A binder for this site on the Thermococcus helix-turn-helix type 11 domain-containing protein has to cover a strip of leucine, valine and phenylalanine side chains while accommodating the charged groups and exposed loops around it. The chemical problem is to bury that greasy surface without stranding polar groups away from water.

Target sequence: MKLLHVSCESASVEDCINDFKRKLKEVLSPSSCYIKSAELNLTFGAFMHLSAVLLTDASKPGGNVIVEYSTGRNREVAIRNVLEKINPYLSSVDVVAFRIGTYTTPVTRRTYAVGIVAYNSTPRKAGPFAEKPDRRTLLAHVLSLFDYNPKVLNISELARVFGVSRDTIYYDIQRILEEREKKE

Starting design, a 91-residue minibinder: SSEEYREIARKALRRLRALIKAALKRGSKKHLKEASPLALEIIRKLYAIQNNEVSEEEFNRLMSRIFSLLARIERIIAKAKKDDDDDDDDD

Co-folded model of the target and the binder:
């Protein structure tokens, strides 16, 4: 096993997080070693501090660390926003440690939320627990490639590939387009 | 390593996106419809690489199929350009 350390400090939230991500990539990139445990620290003052100490096991793969940030008009909104960015990463992984923190700027009164998560991805064999993106996720990606224009999609063939009716595919597409407009 | 495999897969996705974007500019509805299920198959395989620890043998099989599907999409798009040019080639 090996202890790895990454830290950064900056007066800018954005700069600190970008530097931390770069350093994480340098430390984890060669092997993505399994994370047995992690100590995560996040503090705010004149400078933002981020640090991670990772106990890694090179005999196993799958370790990763993510960091995300968001803003909001208050702490609750900023936290909600950063969790929306983080939660998609947490599907089908084993979370080892996490830390959430907030900071409100003194002049502009902008609230940042920052989240760090250390986790292990587990390879899946084919079977009932194999991770597959759901149909709507796949359709959303396909639709985005085709500029969200359903008129250029072969609905019958997509339905055949998914083993569902054409009406099911139309319904999914309608829902995807509605969700896109809502985010606007 | 698995991160190297994911980077190669991301390059393939960028190529797919570029091909479809070029075809959308030409507005060939028939050929875009023909390409759409092939694009789905590519995306499924890219997700399999991204979400799993795949062996080198599995990675090579998946990428071989992805490149074959990309080549089919390129041929479909080339047929769309040829069909447009056939109207011009009668001169």
């Amino acid at each position: 096993m090996k202890l790895l350390h990454v830290s950064c400090e900056s007066a800018s939230v954005e700069d600190c997080i970008n530097d931390f991500k770069r350093k994480l990539k340098e430390v984890l990139s060669p092997s993505s070693c399994y994370i047995k445990s992690a100590e995560l620290n996040l503090t705010f003052g004149a400078f933002m501090h981020l640090s991670a100490v990772l106990l890694t096991d090179a005999s196993k793969p799958g370790g990763n660390v993510i960091v995300e940030y968001s803003t909001g008009r208050n702490r609750e909104v900023a936290i909600r926003n950063v969790l929306e960015k983080i939660n998609p990463y947490l599907s089908s992984v084993d979370v080892v440690a996490f830390r959430i923190g907030t900071y409100t700027t003194p002049v502009t009164r902008r609230t940042y939320a920052v989240g760090i998560v250390a986790y292990n991805s587990t390879p899946r064999k084919a079977g009932p627990f194999a991770e597959k993106p759901d149909r709507r996720t796949l359709l959303a990606h396909v639709l985005s490639l085709f500029d969200y224009n359903p008129k250029v999609l072969n609905i019958s063939e997509l339905a055949r590939v998914f083993g569902v009716s054409r009406d099911t595919i139309y319904y999914d597409i309608q829902r995807i387009l509605e969700e896109r407009e809502k985010k606007e | 390593s698995s991160e190297e495999y994911r980077e190669i897969a991301r390059k393939a996705l960028r190529r797919l996106r570029a091909l479809i974007k070029a075809a959308l500019k030409r507005g060939s509805k028939k050929h875009l419809k023909e390409a759409s299920p092939l694009a789905l198959e590519i995306i499924r395989k890219l997700y399999a690489i991204q979400n799993n620890e795949v062996s080198e043998e599995e990675f090579n099989r998946l990428m071989s199929r992805i490149f074959s599907l990309l080549a089919r999409i390129e041929r479909i798009i080339a047929k769309a350009k040829k069909d447009d040019d056939d109207d011009d080639d009668d001169d």

All structures and outcomes here came from computation, and no binding was measured.

At the start, the binder's first helix lay against target H141, L145 and F146. Its second helix supplied most of the interface, running from target V152 past L158 to L138 and P133. Mutations always refer to the binder, and each trial was made from, and compared with, the running best.

## Trial 1

L32→H/K33→F made the modelled interaction much weaker. Binder H32 still met target F146 and V152, but set a polar ring against them in place of leucine. Binder F33 kept the backbone hydrogen bond to target V152 while losing its packing there. Either change could have been responsible.

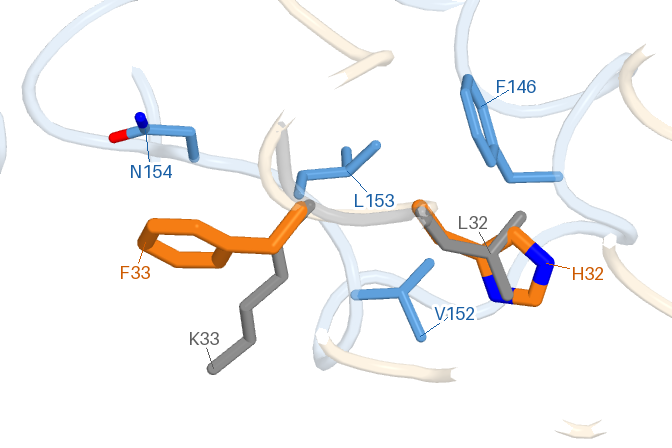
L32→H/K33→F beside target F146, V152, L153 and N154, with old side chains gray, new ones orange and target residues blue. These views use one predicted model apiece and draw its polar contacts as dashes; the text goes by what most predictions agree on, which may be fewer bonds.

## Trial 2

R17→K/K33→E left predicted affinity about the same. Binder K17 touched target L145 as arginine had. Binder E33 lost contact with target L153 but retained V152, including the backbone hydrogen bond, and N154. The tolerated charge reversal suggested that a positive charge was not essential at 33. The starting design remained the running best.

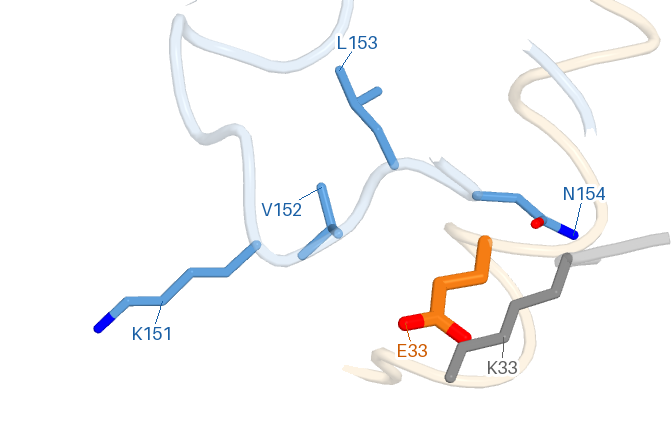
K33→E with target K151, V152, L153 and N154.

## Trial 3

With K29→S/Y47→H, predicted affinity decreased. Binder position 29 only grazed the target in either form. Binder Y47 had contacted target P133 and L138 and hydrogen-bonded to H141, whereas histidine kept only L138, and the pose moved. The smaller, more polar ring probably covered this patch less well.

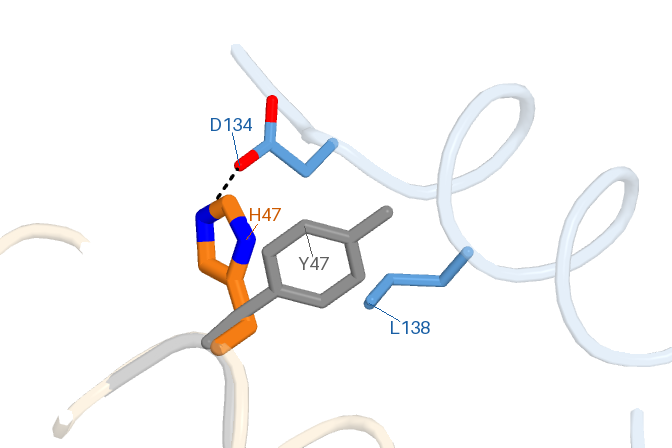
Y47→H with target D134 and L138.

## Trial 4

R6→E/P37→V strengthened the modelled interaction. Binder position 6 had no consistent target contact before or after. At binder position 37, proline had touched target E157, and valine reached N154 as well. Replacing proline also restores a backbone NH, which may have steadied the second helix, although the two mutations were not separated. This design became the running best.

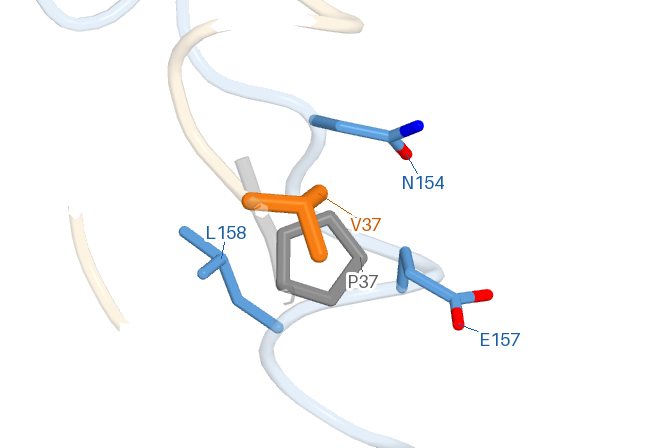
P37→V with target N154, E157 and L158.

## Trial 5

After L40→Y/E53→R, predicted affinity fell sharply. Binder L40 had nestled against target V142, L158 and F162. Tyrosine also reached L138 and V161, but its bulk and hydroxyl probably suited this nonpolar hollow poorly, so wider contact need not mean better fit. Binder position 53, in a loop, lost only a glancing contact with target R124.

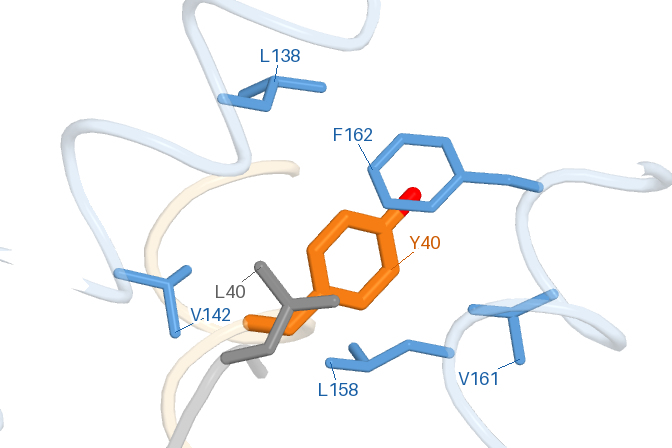
L40→Y with target L138, V142, L158, V161 and F162.

## Trial 6

N51→A/N52→D made little difference to the modelled interaction. Binder position 51 traded a faint contact with target P133 for one with K132, and position 52 stayed without a regular partner. The end of the second helix seemed to contribute little, and the pair was not kept.

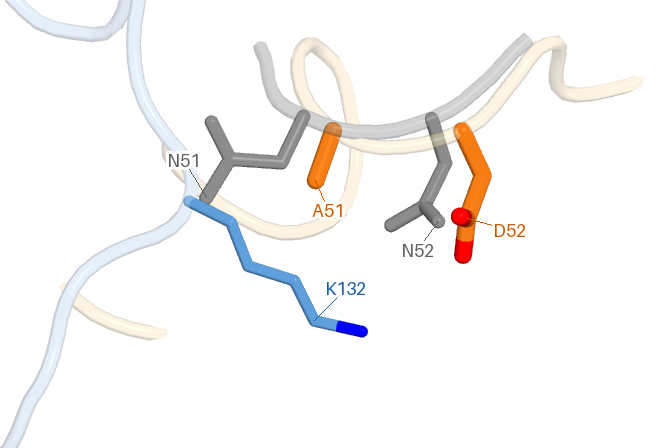
N51→A/N52→D near target K132.

## Trial 7

For Y47→F/Q50→A, predicted affinity increased. In the running best, binder Y47 had touched target P133 and L138; phenylalanine kept these and added F129 and H141. Binder A50 also met target F129, where glutamine had made no lasting contact. Removing a hydroxyl and an amide plausibly gave this aromatic loop residue a nonpolar surface to settle on. Both mutations joined the running best, with their separate effects unknown.

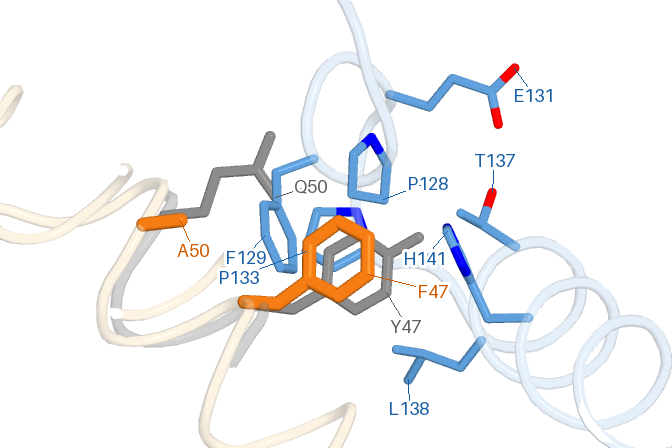
Y47→F/Q50→A with target P128, F129, P133, L138 and H141.

## Trial 8

E41→R/N51→P produced no clear change in predicted affinity. Binder position 41 stayed off the interface with either charge, and P51 merely brushed target F129, much as asparagine had. Proline was probably tolerated because it fell at the helix end. Neither mutation was carried forward.

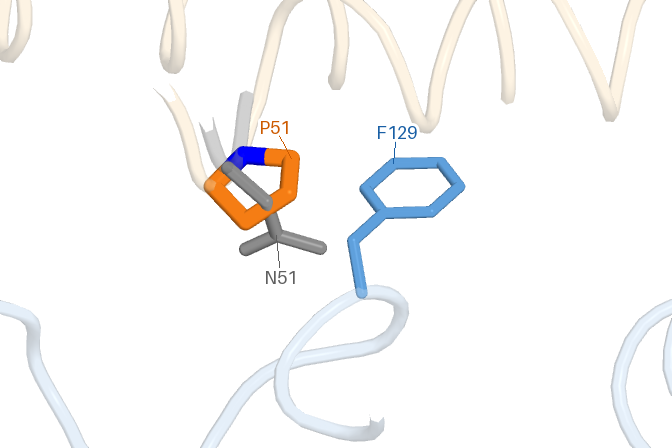
N51→P near target F129.

## Trial 9

The modelled interaction held steady with E3→D/A50→N. Binder position 3 remained out of contact. Binder N50 kept target F129, added G127 and hydrogen-bonded to the F129 backbone, in a shifted pose. The new bond may only have repaid the cost of taking an amide out of water. Alanine stayed in the running best.

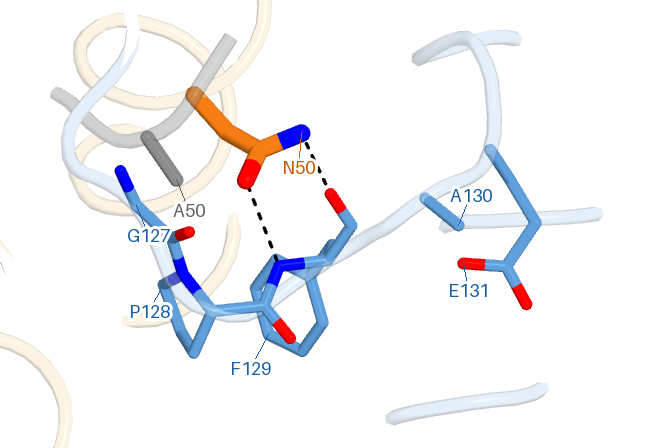
A50→N with target G127, P128, F129, A130 and E131.

## Trial 10

L13→Y/R44→M left the modelled interaction essentially unchanged. Binder Y13 preserved leucine's contacts with target P128 and F129 and extended to L145. Binder M44 lay against target L138 as arginine had, suggesting that the chain's hydrocarbon mattered more than its charge. The running best stood.

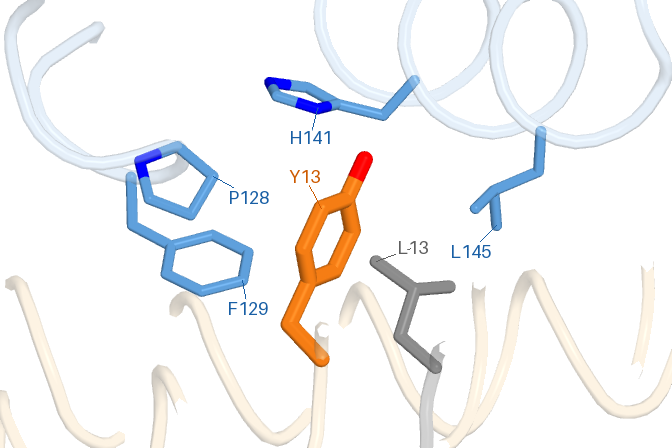
L13→Y with target P128, F129, H141 and L145.

## Trial 11

R10→K/L32→I lowered predicted affinity. Binder position 10 lost a light touch on target F129. Binder I32 still met target F146 and V152, but the backbone hydrogen bond from binder K33 to target V152 disappeared, as did binder L13's contact with target P128. Isoleucine branches close to the backbone and may have disturbed the local fit, though R10→K could also have contributed.

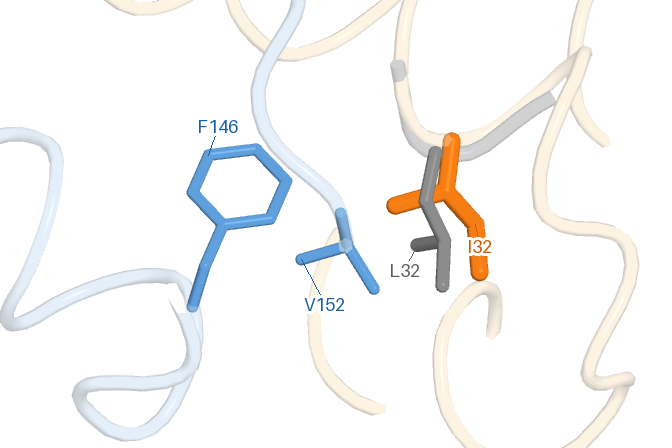
L32→I with target F146 and V152.

## Trial 12

With L16→E/N51→V, the modelled interaction became far weaker. Binder E16 remained against target L145, placing a carboxylate on a nonpolar surface, and binder L32 lost target F146. Binder V51 only skimmed the target's loop. Since position 51 had tolerated alanine and proline, the charge at 16 was the likelier cause.

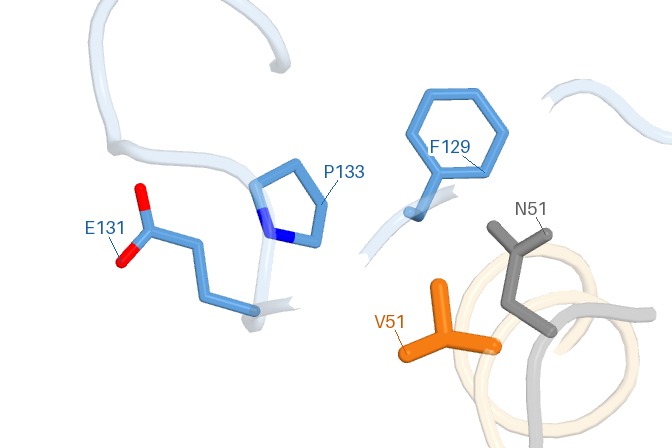
N51→V near target F129, E131 and P133.

## Trial 13

R10→E/L13→K weakened the modelled interaction. Binder L13 had rested on target P128 and F129, and R10 had brushed F129; neither replacement held a contact. With tyrosine accepted earlier, position 13 appeared to need a largely nonpolar side chain, though the charge reversal at 10 may have mattered too.

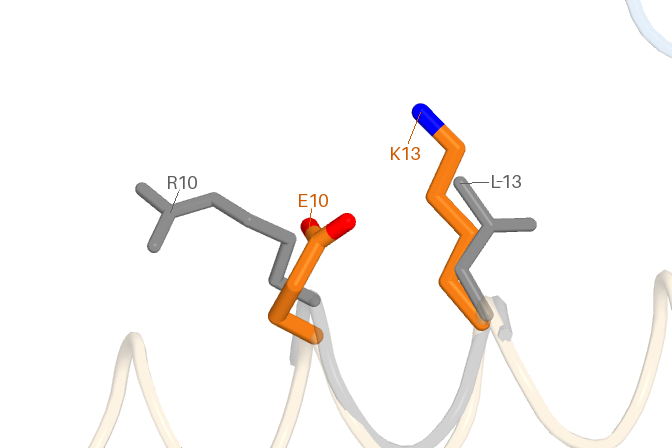
R10→E/L13→K, with no target residue near enough to be drawn.

## Trial 14

Predicted affinity dropped with E6→D/F47→S. Binder D6 gained a salt bridge to target R124, where glutamate had only grazed K125. Binder S47 kept target F129 and P133 but no longer reached L138 or H141. The ion pair apparently could not make up for the missing ring.

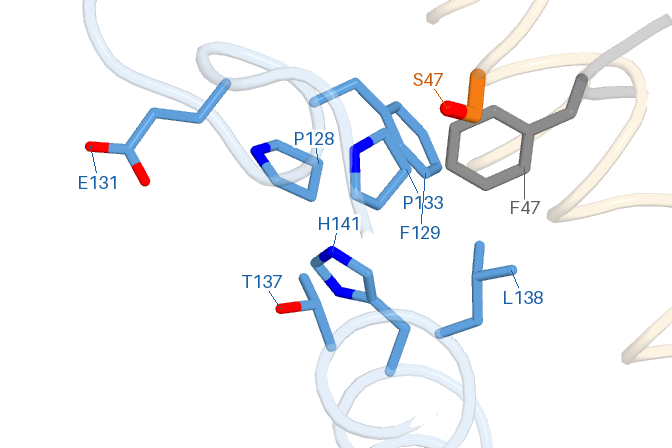
F47→S with target F129, P133, L138 and H141.

## Trial 15

K33→Y/I43→F brought a large decrease in predicted affinity. Binder Y33 lost the backbone hydrogen bond to target V152, while F43 met target H141, V142 and L145 as isoleucine had. The pose moved, and binder L13 and L46 both lost target F129. Either ring may have been too bulky for the original arrangement.

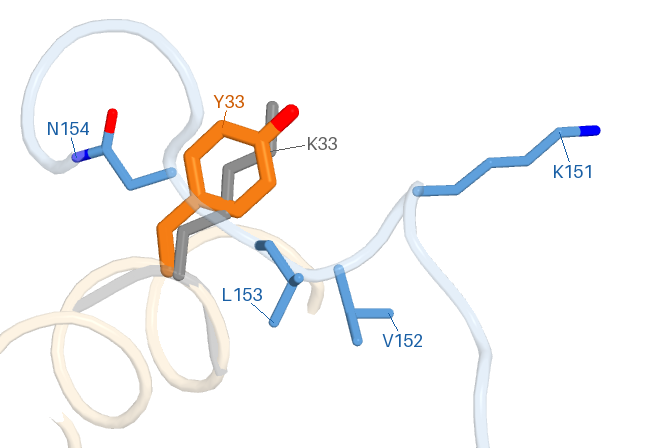
K33→Y with target K151, V152, L153 and N154.

## Trial 16

For L32→R/F47→W, the modelled interaction was much weaker. The complex could not be placed reliably, so the new contacts were unknown. Arginine would bring charge to target F146 and V152, and tryptophan might overfill the space beside target L138 and H141, but both explanations were conjecture.

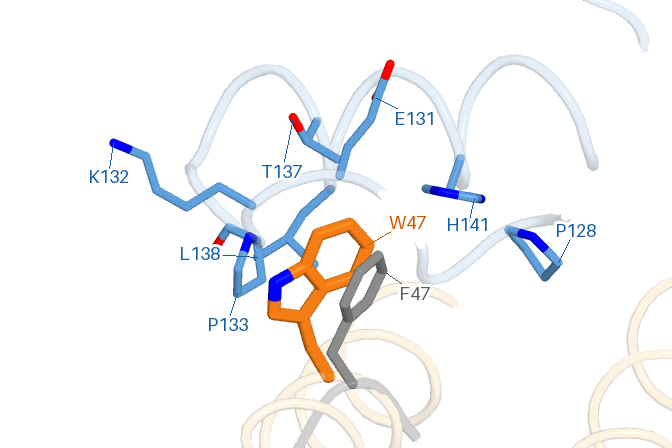
F47→W laid onto the earlier pose, near target P133, T137, L138 and H141.

## Trial 17

I43→L/A50→Q decreased predicted affinity. Binder L43 retained target H141, V142 and L145, but Q50 lost alanine's contact with target F129. The pose shifted, and binder L13 and L46 also parted from F129. The longer polar side chain at 50, the altered branching at 43, or both may have unsettled the contact with this loop.

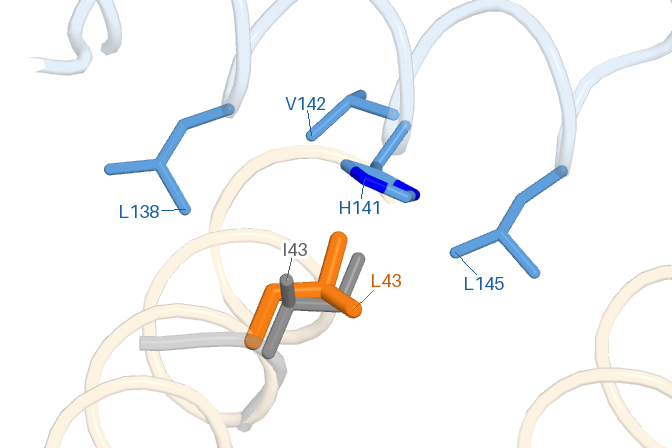
I43→L with target L138, H141, V142 and L145.

## The final design

The overall best came from trial 7 and carried R6→E/P37→V/Y47→F/Q50→A. Its predicted affinity exceeded that of the start, and its interface was modelled with confidence.

Final sequence: SSEEYEEIARKALRRLRALIKAALKRGSKKHLKEASVLALEIIRKLFAIANNEVSEEEFNRLMSRIFSLLARIERIIAKAKKDDDDDDDDD

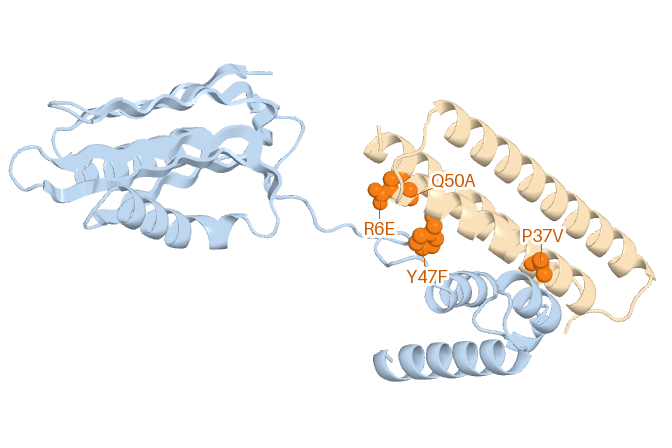
The whole final complex, with the target pale blue, the binder pale orange and side chains differing from the start as orange spheres.

## What this target wants

Because mutations came in pairs, these preferences remained inferences. The predictions favored a continuous nonpolar face: binder L16, I20, L24 and L32 over target L145 and F146, with L40 and I43 filling the surface formed by target H141, V142, L158 and F162. At one end, binder K33 and S36 hydrogen-bonded to the backbone of target V152 and N154, beside binder V37. At the other, binder A9, L13, L46, F47 and A50 gathered around target F129, with F47 also covering L138 and H141.

The favored side chains were leucine at binder 16, 32 and 40, isoleucine at 43, phenylalanine at 47, leucine or tyrosine at 13, and something compact, alanine or asparagine, at 50. Lysine or glutamate served at 33, and positions 3, 41, 51 and 52 tolerated change. The predictions argued against charge at 13, 16 or 32, aromatic rings at 33, 40 or 43, and smaller polar residues at 47, and designs that gained a peripheral salt bridge or hydrogen bond showed no net benefit.